# A nanobody against an Arm DNA-binding domain protein

A serine on an exposed strand marks this site on an Arm DNA-binding domain-containing protein from Sphingomonadaceae. Leucines flank it, and its backbone is available for hydrogen bonding.

Target sequence: MVLTDTAIRNAKPADKPYKVTDSQGLYLLVNPRGSKLWRIKYRIDGVERKLSLGAYPEITLAEARAARDVKRRSKGTPDRRRRGTPFSDNMMLVC

Starting nanobody: QVQLQESGGGLVQPGGSLRLSCAASGTGSLSSNVGWYRQAPGKERELVASIINNRIPIYAESVEGRFTISRDNVKNTLYLQMNSLKPEDTAMYYCRDFYTRSWGQGTQVTVSS

Structure prediction before any mutation:
């Protein structure tokens, strides 16, 4: 199940912060004072990391999803799967 | 075909501030998807902050509220304002263009008493 704007608007503050999950690491953190903050979680070397994107509605659901998709393709930190070589950058350098 | 050059690193006391710059040159401009990474000795390079689609700033949780990413599309330059620096922020800082996959050479930031 994926998030909708209606579900986000209807997510009411509670006594403690809680998460409303979209998919692929994107979620909305609903704080007791009413702020709704976008977060992306991901793993690197088995350790979970979290990224902050800003608040709904200033950052829309569509924008948060686009940022998640770019981040997933970028892999955050270069890792062994990307071959991580700067070789193509070096080939584009002109003395 | 973009070349990236970081600057603005240095030695600073805890609680201090630095502003990093990443100037792009060559035949192209910085893309809409750019960011800053850092690498401490013996650790993997990690994302610090990025701008996605020229609009959406993203921050690692460890720097949220202390660091601010920005860009100047006229000067073709990416910035990282670093406030309230901690010893844990000591690392080589790199800028990257996510479209071209270009990296800069890095600028050293050292935070020590």
């Amino acid at each position: 199940m994926v998030l909708t704007d209606t579900a986000i608007r209807n997510a009411k503050p509670a006594d403690k912060p809680y998460k409303v999950t979209d998919s692929q690491g994107l979620y909305l953190l609903v704080n007791p004072r009413g702020s709704k903050l976008w977060r992306i979680k991901y793993r690197i070397d088995g350790v979970e990391r979290k990224l902050s994107l800003g608040a709904y509605p200033e950052i829309t659901l569509a924008e948060a999803r686009a940022a998640r998709d770019v981040k997933r393709r970028s892999k955050g930190t270069p890792d062994r799967r990307r071959r991580g070589t700067p070789f193509s950058d070096n080939m584009m350098l002109v003395c | 075909q973009v070349q990236l050059q970081e600057s603005g690193g240095g030695l600073v006391q805890p609680g201090g501030s630095l502003r990093l710059s990443c100037a792009a040159s060559g035949t192209g401009s910085l893309s809409s998807n750019v960011g800053w990474y850092r690498q401490a000795p013996g650790k993997e390079r990690e994302l610090v902050a990025s701008i996605i689609n020229n609009r959406i700033p993203i921050y690692a949780e460890s720097v949220e509220g202390r660091f601010t990413i920005s860009r100047d599309n006229v000067k073709n330059t990416l910035y990282l304002q670093m406030n309230s620096l901690k010893p844990e922020d000591t690392a080589m800082y790199y800028c990257r263009d996510f479209y071209t996959r270009s990296w800069g050479q890095g600028t050293q930031v050292t935070v020590s008493s």

All the structures and binding effects described here are computed, and none has been measured. Numbering is sequential along each chain, without an antibody scheme.

Initially, the binder's CDR2 spans the target strand around S52 and the helix carrying E63, A67 and V70. Framework residues E61 and E64 form salt bridges with target R39. Each trial modifies the working design, the best so far.

## Trial 1: R55H, I56V, F98S

In CDR2, R55 forms a salt bridge with target E63, and I56 rests against target E63 and A67. F98 in CDR3 grazes target V70 and S74. Predicted affinity is lower, and no reliable pose emerges. Losing the positive charge or trimming either hydrophobic side chain could be responsible.

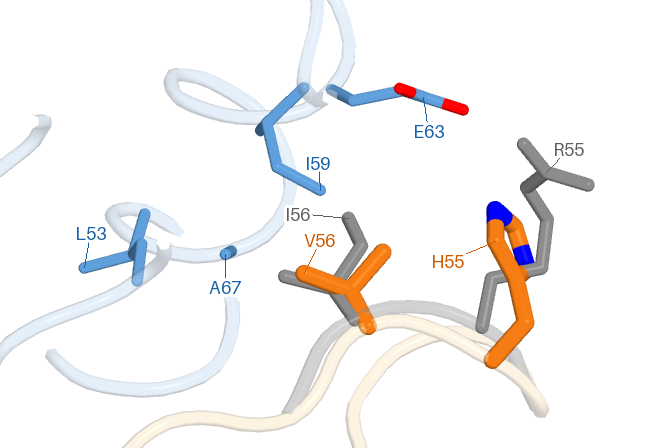
I56V and R55H overlaid on the earlier pose near target E63 and A67, with old side chains gray, new ones orange and target residues blue. Here and below, any dashes link polar atoms that lie close in one sampled model; the text counts only contacts that most of the models share.

## Trial 2: I58F, R101N

I58 in CDR2 lies against target L51 and L53, while R101 in CDR3 just reaches target D89. The pair is expected to hurt badly. The binding mode becomes uncertain, perhaps because an aromatic ring is too bulky beside the leucines.

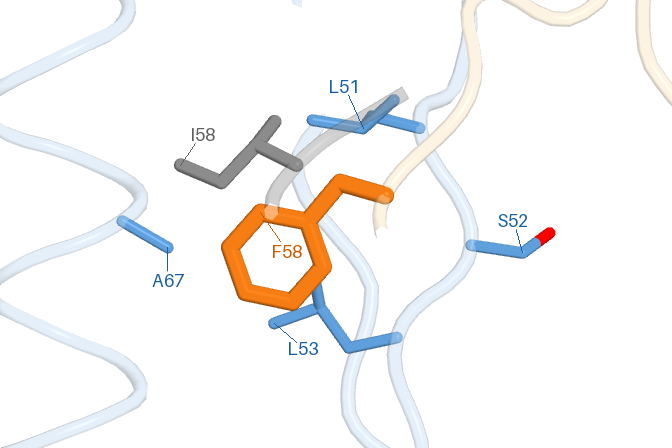
I58F with target L51, S52, L53 and A67.

## Trial 3: I58P, S102G

These substitutions replace I58, on the same target leucines, and S102, which has no lasting contact. They are predicted to be strongly deleterious, leaving no dependable pose. Proline may distort the backbone beside binder Y59, which pairs with the target strand.

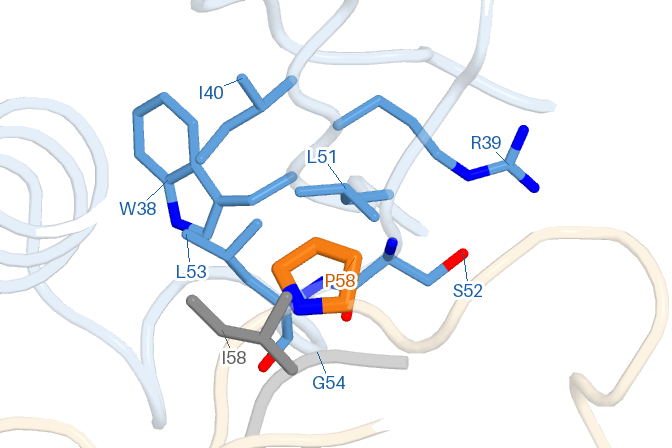
I58P overlaid on the earlier pose near target L51, S52 and L53.

## Trial 4: R55M, I58M, Y59F

R55 supplies the salt bridge to target E63, I58 the leucine contact, and Y59 a backbone hydrogen bond to target S52. Predicted affinity is much lower, and the binder cannot be placed reliably. Methionine cannot form a salt bridge, although the other substitutions may also contribute.

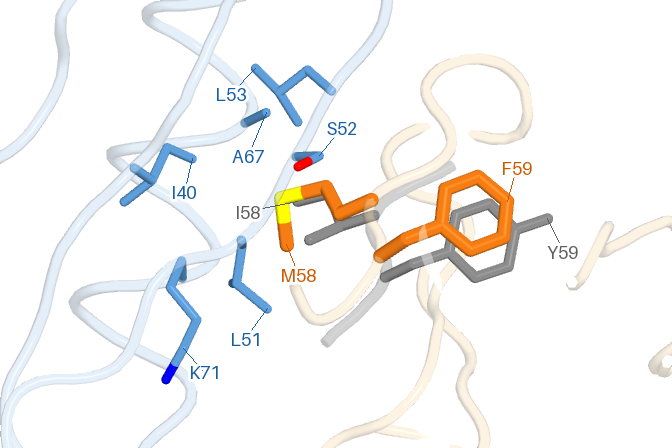
I58M and Y59F with target L51, S52 and L53.

## Trial 5: P57K

P57 in CDR2 only brushes target S52 and L53. This substitution is expected to help greatly, and it enters the working design. The pose shifts, yet lysine makes the same marginal contacts, so they do not explain the gain. Removing proline may let CDR2 fit the strand better.

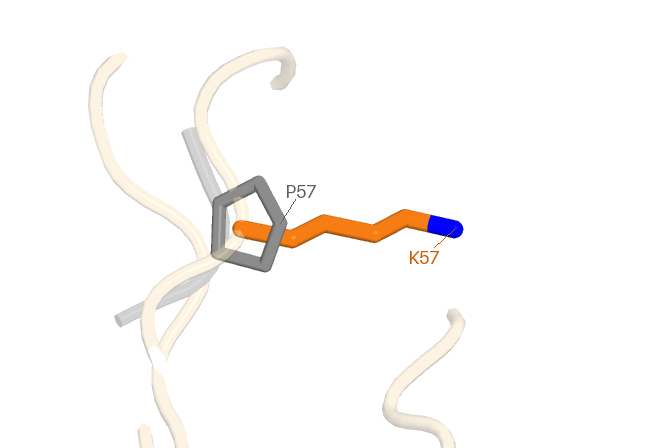
P57K, with no target residue close enough to draw.

## Trial 6: I58L, Y99F, T100S

I58 contacts target L51 and L53, whereas Y99 and T100 in CDR3 have no steady partners. Predicted affinity is higher, and all three substitutions are kept. In a shifted pose, L58 sits on target L53, F99 and S100 skim target V94 and M92 respectively, and binder E64 loses its salt bridge to target R39. Leucine's shape may fit better, but its contribution is not isolated.

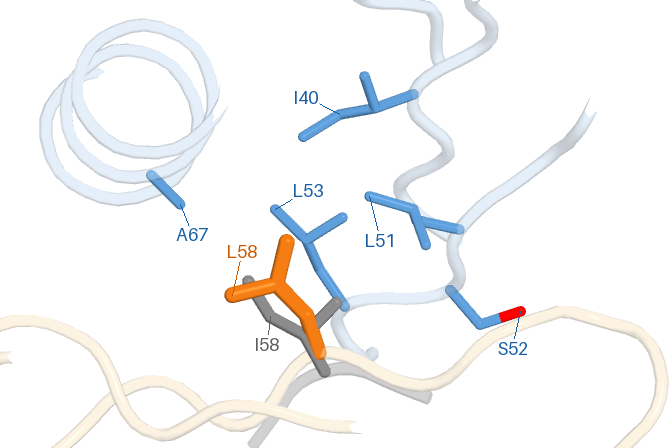
I58L with target L51, L53 and A67.

## Trial 7: K57I, L58K

K57 lightly touches target S52 and L53, and L58 rests on that leucine. The combination is predicted to be strongly deleterious. No convincing pose remains, plausibly because lysine at 58 brings charge onto a hydrophobic patch.

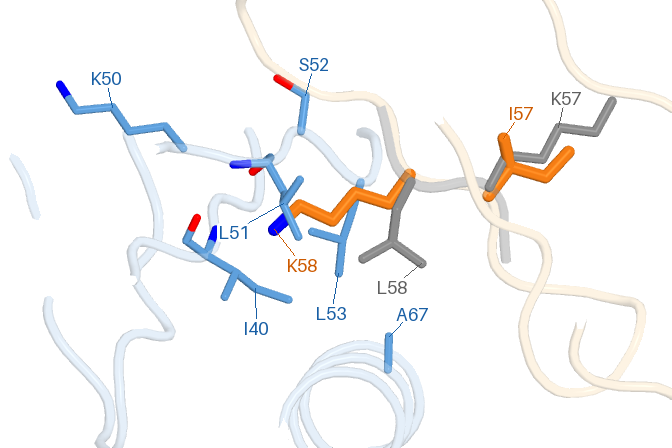
L58K and K57I overlaid on the earlier pose near target L51, S52 and L53.

## Trial 8: T27D, F99T

T27 in CDR1 has no stable contact, and F99 only grazes target V94. The substitutions are predicted to be neutral and are not kept. The pose moves, and neither new residue engages the target, suggesting that the ring at 99 contributes little.

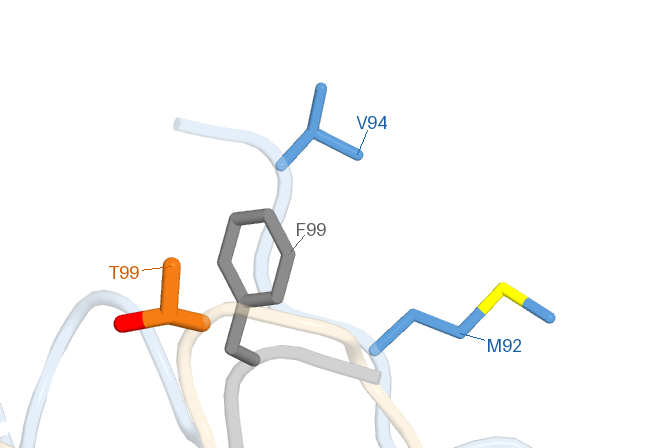
F99T with target M92 and V94.

## Trial 9: T27M, I56H

T27 is free of steady contacts, while I56 lies against target E63 and A67. Predicted affinity is far lower, with no trustworthy pose. Since position 27 has already tolerated aspartate, the likelier cause is histidine's polar ring fitting poorly against the helix.

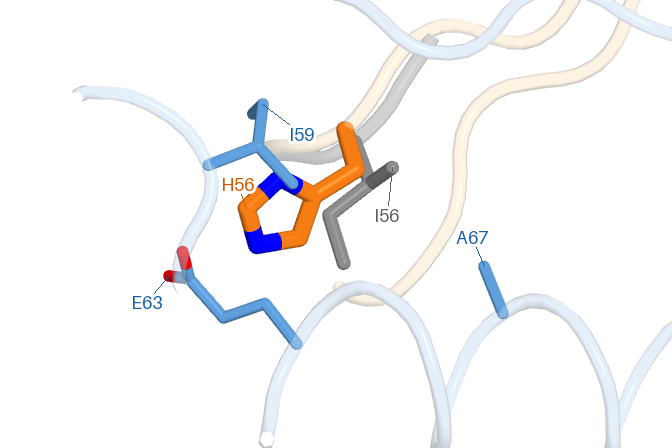
I56H overlaid on the earlier pose near target I59, E63 and A67.

## Trial 10: I56D, L58I, R96I

I56 contacts target E63 and A67, L58 contacts target L53, and R96 in CDR3 hydrogen-bonds to the backbone of target S74. Together the substitutions are expected to hurt severely. The pose is unresolved. Aspartate beside target E63 suggests charge repulsion, though two other contacts also change.

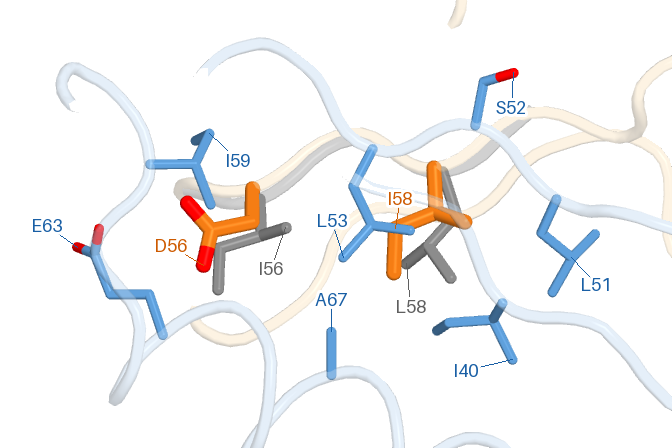
L58I and I56D overlaid on the earlier pose near target L53, E63 and A67.

## Trial 11: G28Y, R96H

G28 in CDR1 has no regular partner, and R96 bonds to the backbone of target S74. Predicted affinity is essentially unchanged, so the working design stays. Neither new residue holds a contact in the shifted pose, which suggests that the arginine's hydrogen bond is dispensable.

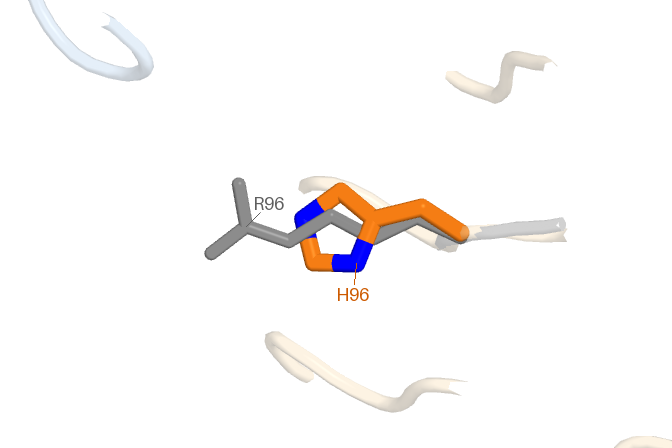
R96H, with the old binder overlaid on the new pose and no target residue close enough to draw.

## Trial 12: R55Y, L58K, S100I

R55 lies along target E63, forming a salt bridge, and hydrogen-bonds to the backbone of target E58. L58 covers target L53, and S100 brushes target M92. The set is predicted to be highly deleterious, and no reliable complex results. Removing the salt bridge and charging the hydrophobic contact are both plausible causes.

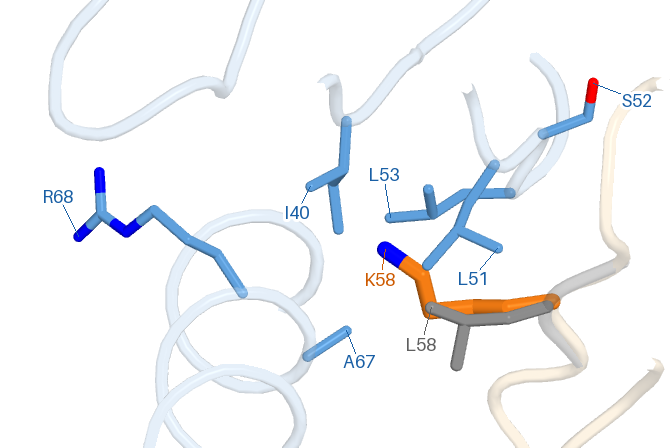
L58K overlaid on the earlier pose near target L51, L53 and A67.

## Trial 13: N53D, Y59S

N53 in CDR2 just reaches target A66, and Y59 pairs with the backbone of target S52. Predicted affinity is much lower. S59 keeps the backbone bond, but D53 has no steady contact. As the pose shifts, binder R55 loses its packing against target E63, and binder E44 meets target D45. Added negative charge near the helix or a small side chain at 59 may be costly.

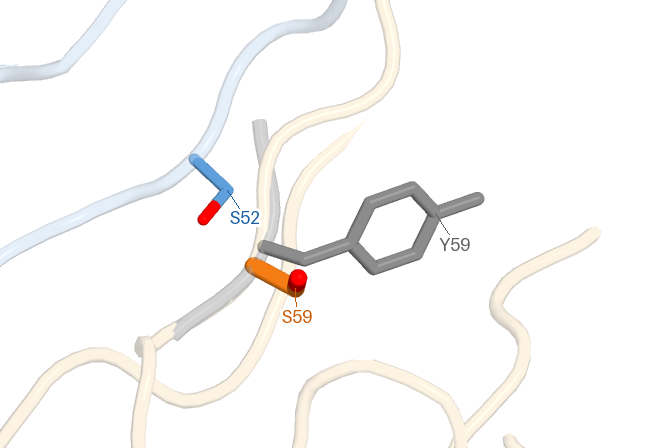
Y59S with target S52.

## Trial 14: K57I, L58I, R101G

K57 skims target S52 and L53, L58 rests on target L53, and R101 grazes target T77. These substitutions are expected to hurt. I57 keeps the light contacts, I58 reaches both target L51 and L53, and G101 has no steady partner. In the shifted pose, binder E64 stops packing on target S52 and binder E44 meets target D45. Touching both leucines apparently does not ensure a better fit.

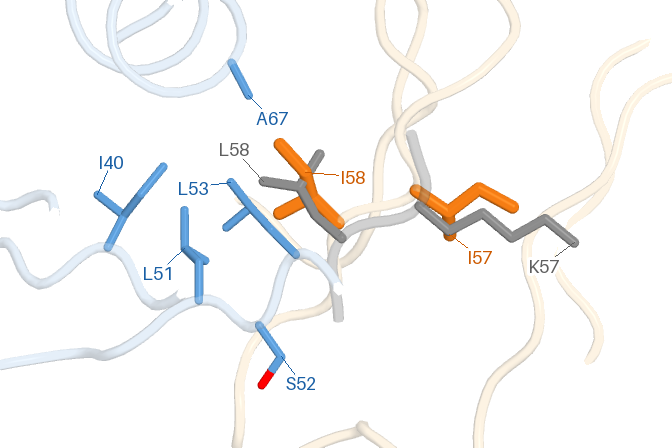
L58I and K57I with target L51, S52 and L53.

## Trial 15: K57F

K57 has only glancing contact with target S52 and L53. Phenylalanine is predicted to be neutral, and lysine stays. The ring makes the same light contacts, while binder E44 comes against target D45. Such different side chains performing alike suggests that trial 5's gain comes from removing proline.

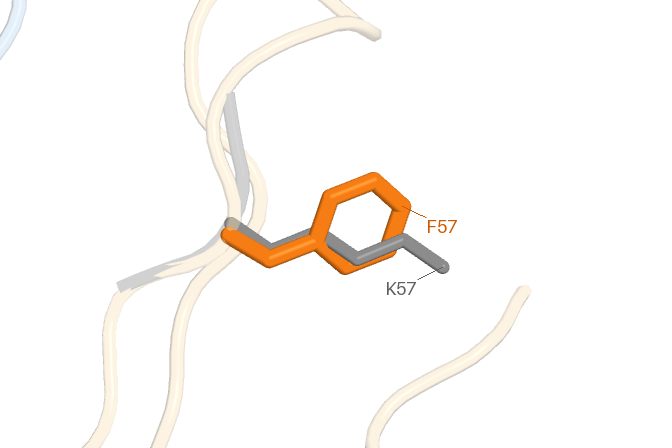
K57F, with no target residue near enough to show.

## Trial 16: N33F, Y59D, S100N

N33 in CDR1 sits against target V70, Y59 pairs with target S52, and S100 brushes target M92. Predicted affinity is far lower, and the pose is no longer well defined. Phenylalanine may crowd the helix, or aspartate, a poor strand former, may weaken the backbone pairing.

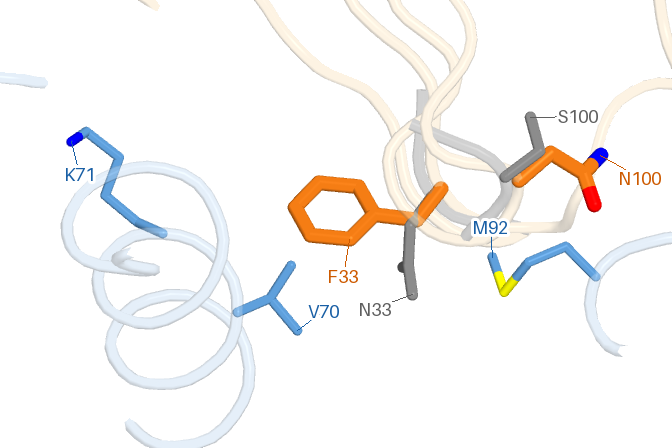
N33F and S100N overlaid on the earlier pose near target V70, K71 and M92.

## Trial 17: Y59L, R96H

Y59 and R96 hydrogen-bond to the backbones of target S52 and S74, respectively. The pair is predicted to be beneficial and joins the working design. L59 preserves the strand pairing, H96 has no steady contact, and the pose shifts so that binder R55 no longer packs against target E63. The contacts do not explain the gain. Trial 11's neutral result with R96H points tentatively to leucine.

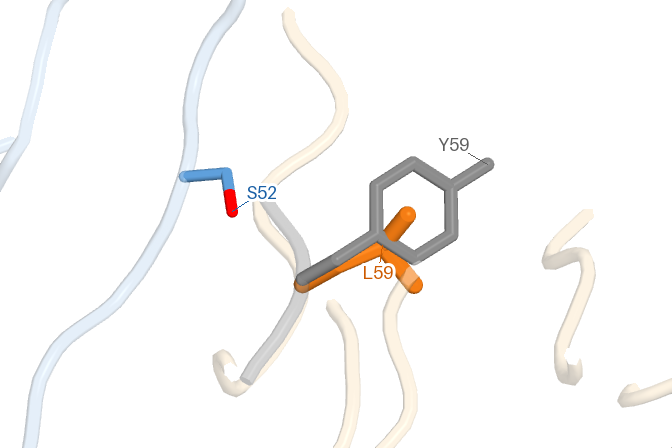
Y59L with target S52.

## Trial 18: I56L

I56 now rests against target E63. Predicted affinity is lower with leucine, and isoleucine stays. L56 retains that contact and also reaches target I59, so the extra reach brings no advantage. Isoleucine's branching near the backbone may suit this loop better.

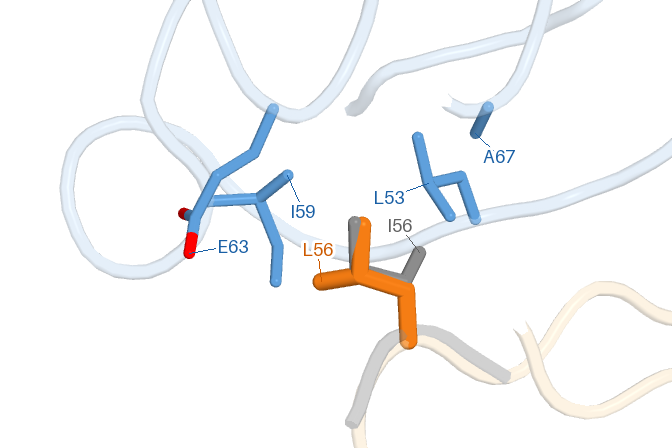
I56L with target L53, I59, E63 and A67.

## What the target asks of a binder

The best design comes from trial 17 and carries P57K, I58L, Y59L, R96H, Y99F and T100S. Its predicted affinity is much higher than that of the starting design, and its interface is modelled with moderate confidence.

Final nanobody: QVQLQESGGGLVQPGGSLRLSCAASGTGSLSSNVGWYRQAPGKERELVASIINNRIKLLAESVEGRFTISRDNVKNTLYLQMNSLKPEDTAMYYCHDFFSRSWGQGTQVTVSS

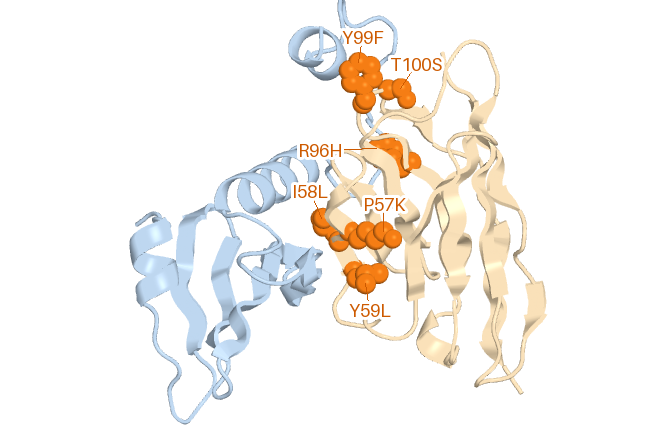
The final complex, with the target pale blue, the binder pale orange and the substituted side chains as orange spheres.

The predictions favor an interface centered on CDR2: arginine at 55 for the salt bridge to target E63, isoleucine at 56 against that same residue, and leucine at 58 on target L53 and A67. Position 59 pairs with target S52 through its backbone, with leucine in the best design, while 57 accepts lysine or phenylalanine.

Around this core, binder L47 covers target L51 and K71, and binder I52 and F98 meet target V70. Binder E46 forms a salt bridge with target R49, while binder Y37, E61 and E64 hydrogen-bond to target S74, K50 and S52, respectively. Of these supporting positions, only 98 is varied in the trials. Binder positions 27, 28, 96 and 99 appear tolerant.

The clearest predicted liabilities are proline at 57 and leucine at 56. On the weaker evidence of combined substitutions, the predictions also argue against replacing R55, polar residues at 56, a charge, aromatic ring or proline at 58, and small polar residues at 59.